# Sequence changes in a minibinder against a sigma-70 family sigma factor

The target was a sigma-70 family RNA polymerase sigma factor.

Target sequence: MASVTEEPEAGVDSLPIDVELISGITDDVLKMELSTSTREDIDFKTTRGIGFLRLLLAEELGANDDDDVMDLFHQAYKLLDLTSRPGRQTPSFTAFFFMREVANLTRRLMWVYVERNGGALQ

Starting minibinder sequence: SKVVLLSLNVTDKNGKEYSVQLEVIDGRIANIAVIDKKTNETLKRGRDKNGNYITDDQVLALIEKAGLTPEDAAEILALILAAIKAAQ

Co-folded model of the target and the binder:
């Protein structure tokens, strides 16, 4: 018999997701207009959005227990595939809508995170 | 080829706002997207898969599929064509 009272140590949750920051930046992306956006800014915002997406994918969001969350993870991994990433020769129209897709998926995962942590919504 | 990127904010007769994003090459529409301004959702996006340009009738159909009436779609197409002409 190995009956010992064990208390799991707190994980590495010392760095909580900054929902307000992610929400604000992704909202700014979704309000951008193609005609006034430089390709440099589009690419910068895409890189930043991918970073937020990876951060959220590393959180416990219950994907194994929820088919809708698993579907979001699947979509996210498709976007993260390097063959999906806009390149230098990708037209600005295509790069712009890729940026928006990253932002939208990030927001959907952000709301899953907020819901699971019982926080106030934005 | 001369590539022009256009962004238009348009309103239907009920006051609902949309954003229309266009890629125009040599005065002809190569890509179009219609976005709901309130939700920021991309309602419809279209291009010709064979690399041809999108015709006026195809633009009308796309706008209608985004949820607008034929009358509102015709007005929006007129605004699009005017914006393309002004950008030449």
């Amino acid at each position: 018999m190995a009956s010992v009272t064990e208390e799991p140590e707190a994980g590495v949750d010392s760095l909580p997701i900054d929902v307000e920051l992610i929400s604000g930046i992704t909202d700014d992306v979704l309000k951008m207009e193609l005609s006034t956006s430089t390709r440099e800014d589009i690419d910068f915002k895409t890189t930043r959005g991918i970073g937020f997406l990876r951060l959220l994918l590393a959180e416990e969001l219950g994907a194994n227990d929820d088919d809708d969350v698993m579907d979001l993870f699947h979509q996210a991994y498709k976007l993260l595939d390097l063959t999906s990433r806009p390149g230098r020769q990708t037209p600005s129209f295509t790069a712009f809508f890729f940026m928006r897709e990253v932002a939208n998926l990030t927001r959907r995962l952000m709301w899953v995170y907020v819901e699971r942590n019982g926080g106030a919504l934005q | 080829s001369k590539v022009v990127l256009l962004s238009l904010n348009v309103t239907d007769k009920n006051g609902k706002e949309y954003s229309v994003q266009l890629e125009v090459i040599d005065g002809r529409i190569a890509n179009i997207a219609v976005i709901d301004k309130k939700t920021n959702e991309t309602l419809k996006r279209g291009r010709d898969k064979n690399g041809n340009y999108i015709t006026d009738d195809q633009v009308l159909a796309l706008i209608e599929k985004a949820g607008l009436t034929p009358e509102d779609a015709a007005e929006i197409l007129a605004l699009i064509l005017a914006a393309i002409k002004a950008a030449q």

However plausible, the structures and binding effects described here were computed, not measured.

## 1. S19E

The change S19E was predicted to destabilize the complex severely, and the starting design remained the parent sequence. S19, on the binder's second strand, had no stable contact with the target, and the glutamate variant could not be placed reliably. The contacts therefore did not explain the loss.

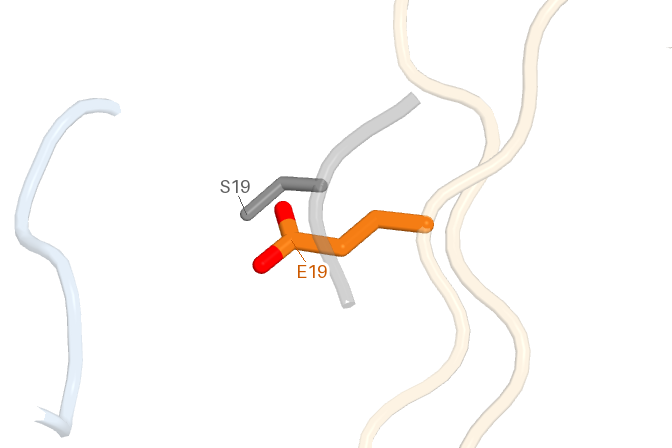
S19E, with the old side chain in gray and the new one in orange; target residues, blue in the close-ups, are too distant to appear here. Here and below, any dashes link polar atoms that lie close in one sampled model; the text follows the consensus of the predictions, so the two can differ.

## 2. L6Q/E23D

With L6Q/E23D, the modelled interface deteriorated sharply, and both changes were discarded. In the parent sequence, L6 on the first strand only grazed target S35, while E23 on the second lay against target F93. No dependable binding mode emerged for the variant. The shorter aspartate may have reached the aromatic ring less well, or glutamine may have disturbed the binder's own packing, but the effects were not separated.

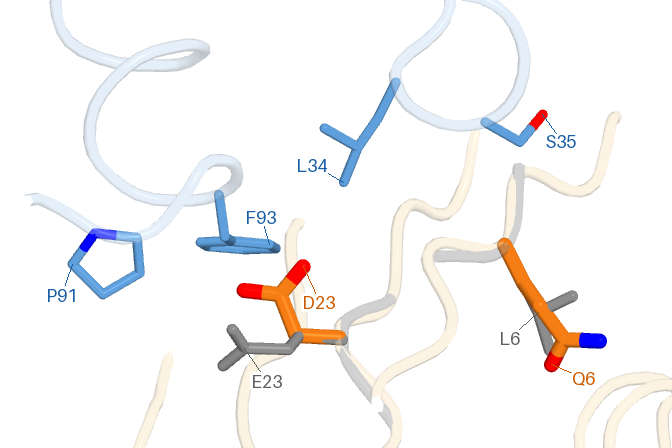
L6Q/E23D superimposed on the parent's pose, with target L34, S35, P91 and F93.

## 3. L5I

Predicted affinity fell steeply with L5I, so leucine was kept. L5, on the binder's first strand, had made a hydrophobic contact with target L34, whereas the variant had no well-defined position on the target. Isoleucine is equally large but branches closer to the backbone, which suggested that shape mattered here as well as hydrophobicity.

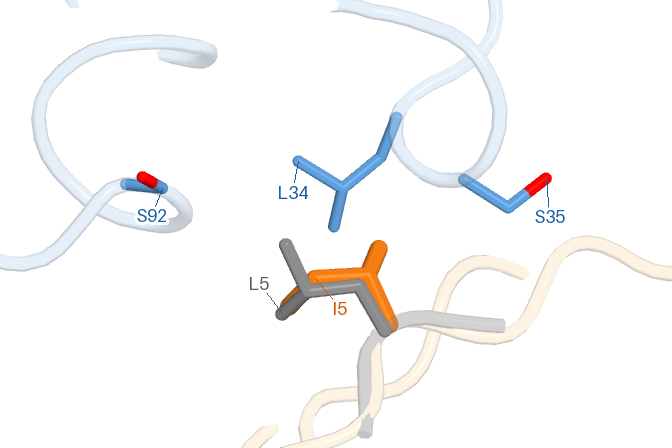
L5I overlaid on the parent's pose, beside target L34, S35 and S92.

## 4. Q21D/A74K

The modelled interface improved with Q21D/A74K, which became the parent sequence. On the binder's second strand, Q21 had rested against target L34 and F97 and formed a hydrogen bond to the L34 backbone. D21 lost that bond but still touched both residues. Position 74, in the binder's second helix, had no lasting target contact as alanine or lysine. A shorter polar side chain may have fitted better beside L34 and F97, although the gain could not be assigned to either change.

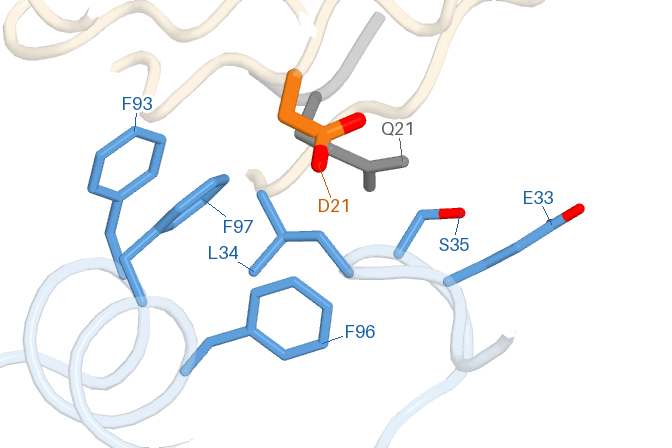
Q21D among target E33, L34, S35, F93, F96 and F97.

## 5. L6W

L6W was predicted to destabilize the complex and was not retained. Like the leucine it replaced, tryptophan at this first-strand position only brushed target L34 and S35. The large ring thus added no substantial contact, and the interface offered no clear reason for the decline.

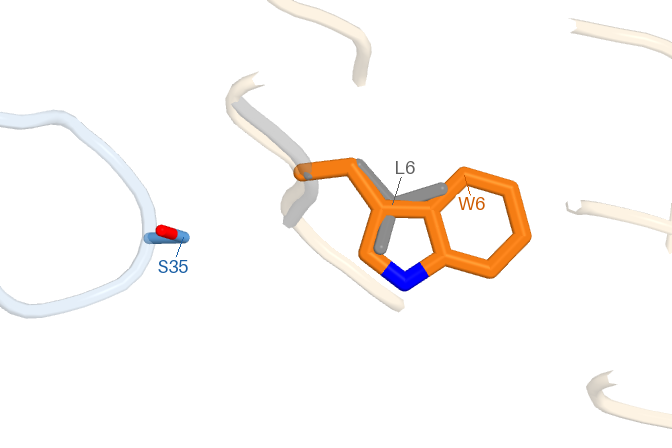
L6W next to target S35.

## 6. S7A/N9D

For S7A/N9D, predicted affinity fell far below that of the parent sequence, which was kept. On the binder's first strand, S7 had hydrogen-bonded to the backbone of target L34 and S35, and N9 had lightly touched target E33. The variant's placement was uncertain. Alanine lacks the hydroxyl needed for those bonds, and aspartate could have been repelled by E33, so either change may have contributed.

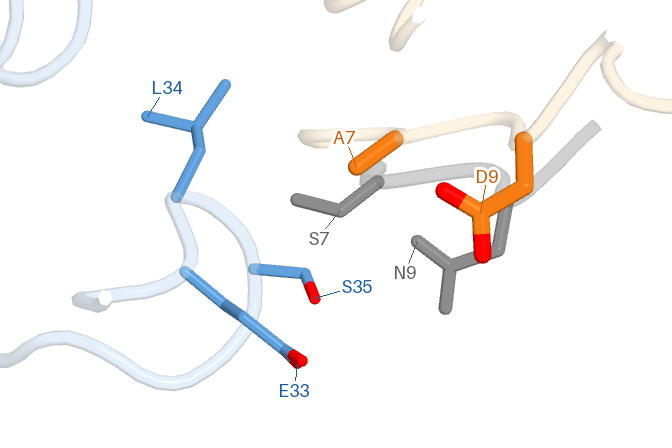
S7A/N9D with target E33, L34 and S35.

## 7. N31Q

Predicted affinity rose with N31Q, and the change joined Q21D/A74K in the parent sequence. N31, on the binder's third strand, had contacted target F93. Glutamine preserved that contact and added a hydrogen bond to the neighboring T94 in the target helix. Its extra methylene group probably brought the amide within reach of this partner.

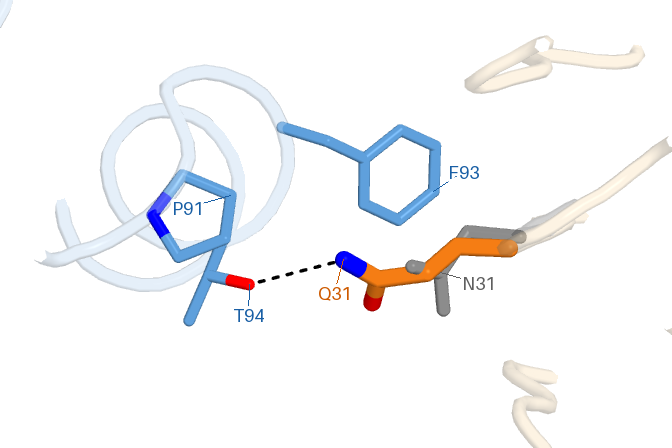
N31Q facing target P91, F93 and T94.

## 8. D21L

D21L caused the modelled interface to deteriorate greatly and was rejected. Leucine maintained the aspartate's contacts with target L34 and F97 and also reached F93. On the first strand, however, binder S7 lost both its contact with target E33 and its hydrogen bond to the S35 backbone. The bulkier, nonpolar side chain may have shifted the binder against this target loop, at a cost that outweighed the added hydrophobic contact.

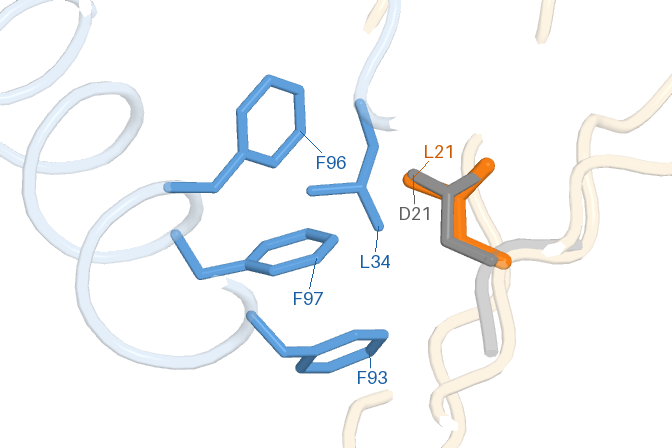
D21L with target L34, F93, F96 and F97.

## 9. D48N

D48N left predicted affinity essentially unchanged, and the parent sequence was retained. Neither aspartate nor asparagine in this binder loop engaged the target consistently, in keeping with the lack of a clear effect from removing the charge.

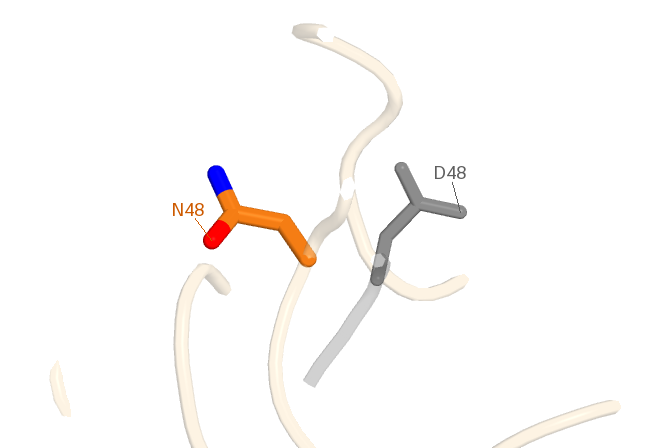
D48N, with no target residue near enough to be shown.

## 10. Q31Y

A large destabilization of the complex was predicted for Q31Y, so glutamine stayed. Binder Q31 had combined contact with target F93 and a hydrogen bond to T94, while the tyrosine variant yielded no trustworthy bound arrangement. Although an aromatic ring can pair well with phenylalanine, tyrosine was probably too bulky or rigid to take the place of a small, flexible amide.

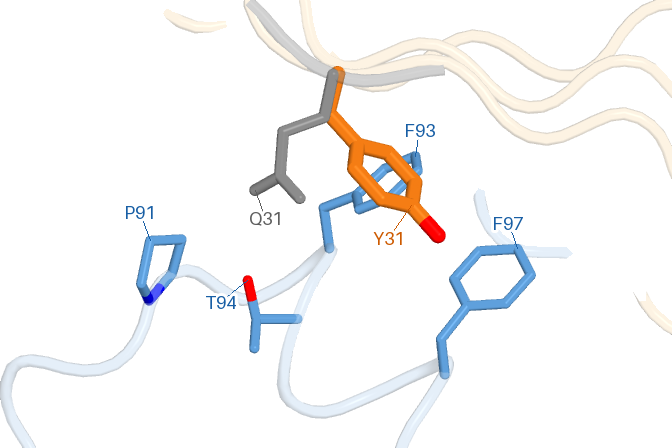
Q31Y superimposed on the parent's pose, with target P91, F93, T94 and F97.

## 11. D21V/E23F

The modelled interface deteriorated severely with D21V/E23F, and neither change was carried forward. Binder D21 had lain against target L34 and F97, and binder E23 against F93. With both second-strand acids replaced by hydrophobic residues, the binding geometry could not be established. The result echoed D21L in suggesting that nonpolar target residues did not necessarily call for nonpolar partners, though neither change was tested alone.

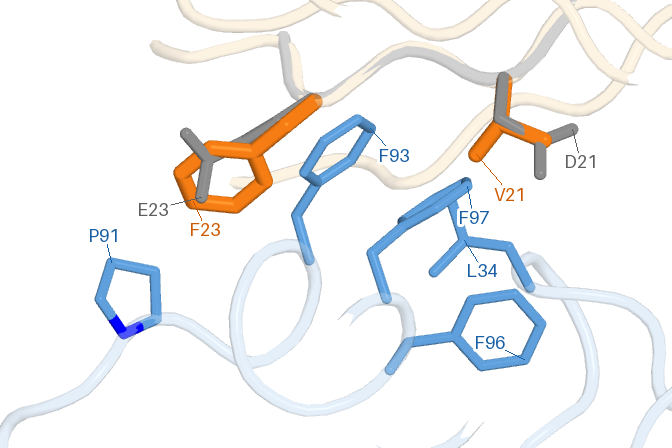
D21V/E23F overlaid on the parent's pose, near target L34, P91, F93, F96 and F97.

## 12. S7L

S7L produced a steep fall in predicted affinity and was dropped. Binder S7 had sat against target E33 and hydrogen-bonded to the S35 backbone, but no reliable complex was obtained with leucine. As in the variant containing S7A, the hydroxyl was missing, which pointed to the backbone hydrogen bond as a likely anchor.

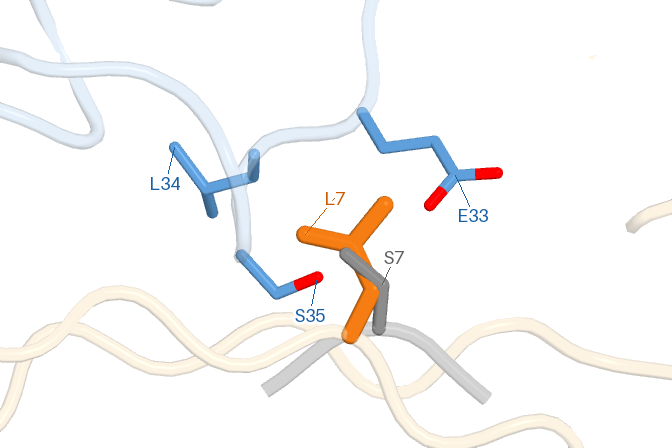
S7L beside target E33, L34 and S35.

## 13. Q31N/R45K

Q31N/R45K was predicted to leave the stability of the complex about the same, and the parent sequence stood. Returning binder position 31 to asparagine removed the hydrogen bond to target T94 but preserved contact with F93. On the fourth strand, K45 touched target F93 and F97, as R45 had. Given the earlier gain from N31Q, lysine may have offset the lost bond, but its contacts did not show how.

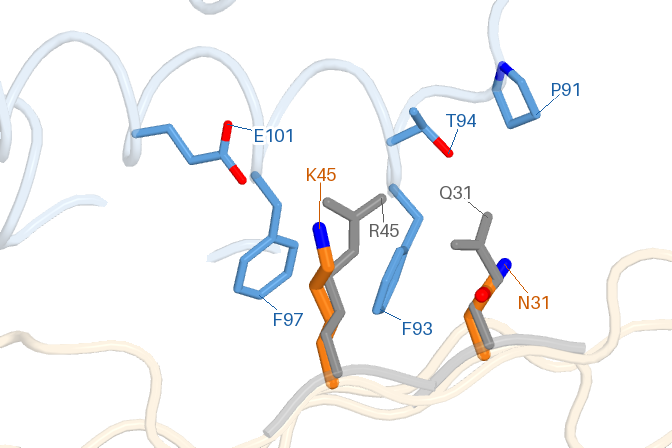
Q31N/R45K with target P91, F93, T94, F97 and E101.

## 14. Q58K

Q58K was predicted to stabilize the complex and was added to the parent sequence. Position 58 lay in the binder's first helix, where neither glutamine nor lysine made a persistent target contact, so direct interactions did not account for the gain. A longer-range attraction to the target, which carries a net negative charge, was one untested possibility.

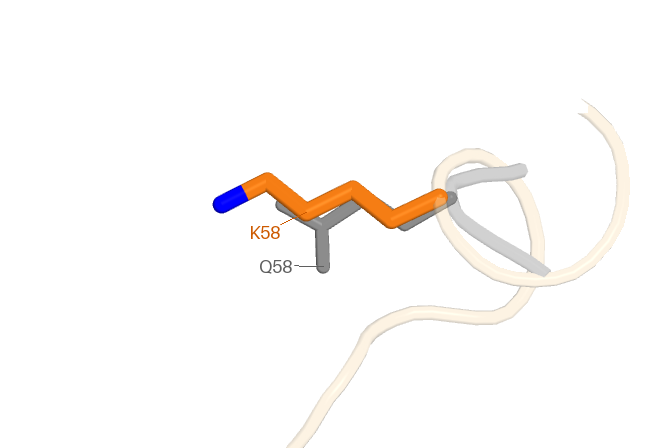
Q58K, with no target residue close enough to appear.

## 15. D21G

Predicted affinity fell with D21G, and aspartate was retained. Where binder D21 had been seated against target L34 and F97, glycine made only marginal contact with L34 and F93. Removing the side chain probably left this part of the interface underfilled, and glycine may also have loosened the second strand.

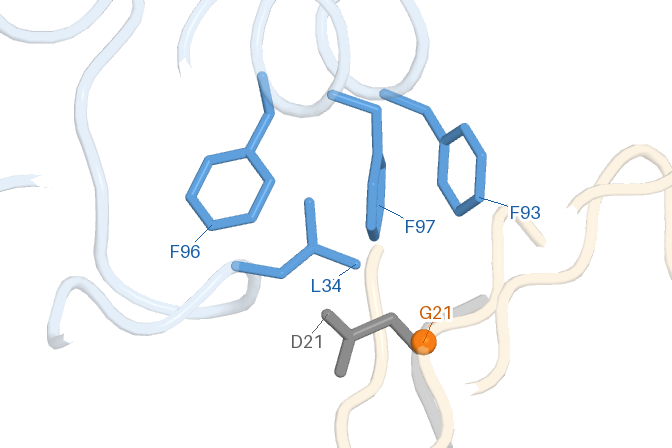
D21G opposite target L34, F93, F96 and F97.

## 16. S7M

With S7M, the modelled interface deteriorated sharply, and the parent sequence was unchanged. The binder's serine had contacted target E33 and bonded to the S35 backbone, whereas the methionine variant could not be positioned with any certainty. A flexible side chain thus fared as poorly as leucine, supporting the inference that this site favored a small hydrogen-bonding residue.

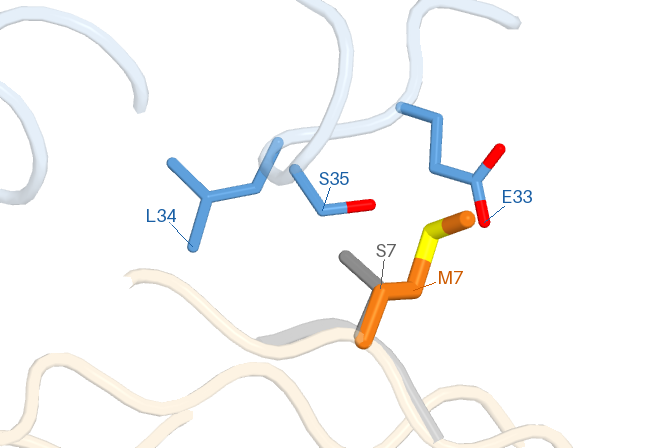
S7M superimposed on the parent's pose, with target E33, L34 and S35.

## 17. S19E/L68F

Predicted affinity held roughly steady with S19E/L68F, which was not adopted. Binder S19 had made no regular target contact, and E19 only skimmed target E33 and L34. Position 68, in a binder loop, did not engage the target with either side chain. Elsewhere, binder T42 lost its hydrogen bond to target R100, without an evident net penalty.

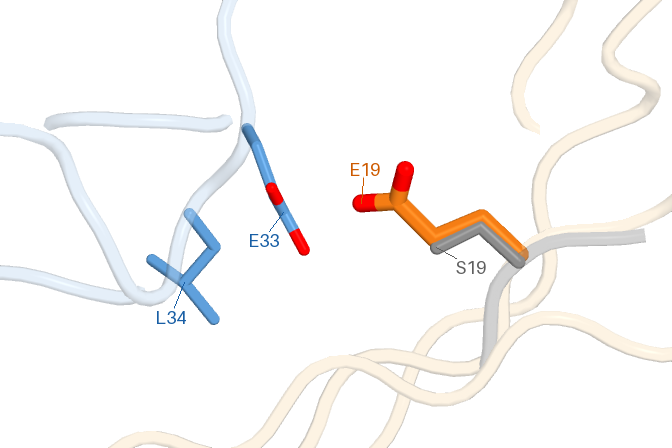
The S19E change of this variant, near target E33 and L34.

## 18. S19E

S19E alone left the modelled interface neither clearly better nor worse, and serine was kept. Unlike serine, binder E19 placed a negative charge near target E33, but any repulsion appeared to cost little. The same change had been strongly unfavorable in the starting design, so its predicted effect seemed to depend on the rest of the sequence, in a way the contacts did not explain.

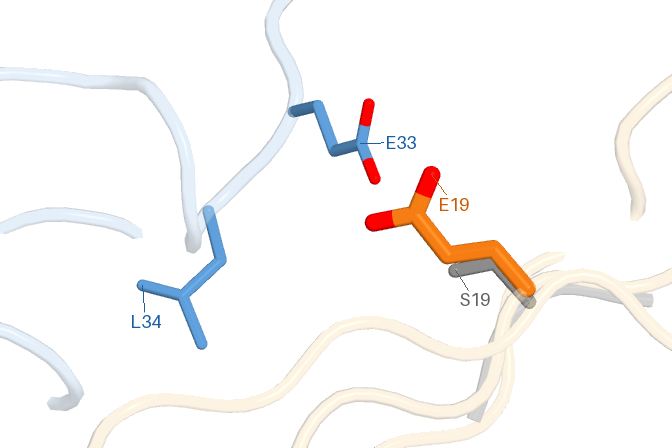
S19E with target E33 and L34.

## Best design and target preferences

The best design was variant 14, which carried Q21D/N31Q/Q58K/A74K. Its predicted affinity was far above that of the starting design, and its interface was modelled with confidence.

Final sequence: SKVVLLSLNVTDKNGKEYSVDLEVIDGRIAQIAVIDKKTNETLKRGRDKNGNYITDDKVLALIEKAGLTPEDAKEILALILAAIKAAQ

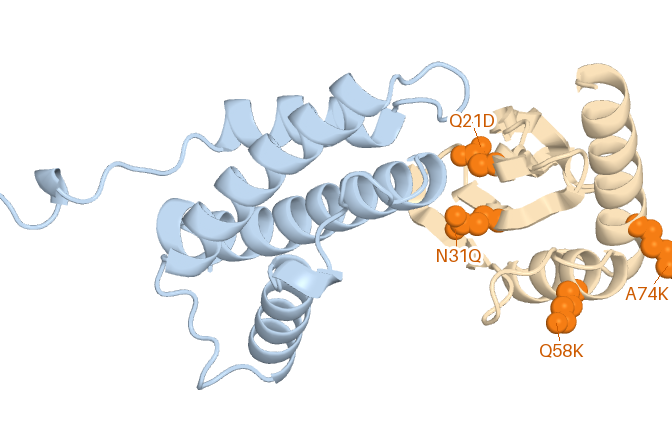
The final complex, with the target in pale blue, the binder in pale orange and the side chains that differ from the start as orange spheres.

The predictions favored a binder whose strands covered two parts of the target: the E33–S35 loop and the helical surface around F93 and F97. At the loop, they favored leucine at binder position 5 against target L34, and serine at position 7 to hydrogen-bond to the backbone. Toward the helix, they favored polar side chains despite the aromatic surface. These were a compact aspartate at 21 against target L34 and F97, glutamate at 23 against F93, and an amide at 31, where glutamine also reached T94. The evidence for position 23 was weaker because it was never changed alone.

Binder A33, I35, T42 and R45 completed the cover of target F97. Target R100 contacted I35 and formed hydrogen bonds with T42 and, through a backbone interaction, N40, which also touched target L30. Binder R45 made a salt bridge with target E101. Of these supporting positions only 45 was varied, and lysine was tolerated there in a paired change.

The predictions disfavored isoleucine at binder position 5, tryptophan at 6, nonpolar residues at 7, hydrophobic residues or glycine at 21, and tyrosine at 31. Away from the interface, they favored lysine at 58 and were compatible with it at 74. Overall, they favored closely fitting side chains and preserved hydrogen bonding from S7 to the target loop over added hydrophobic bulk.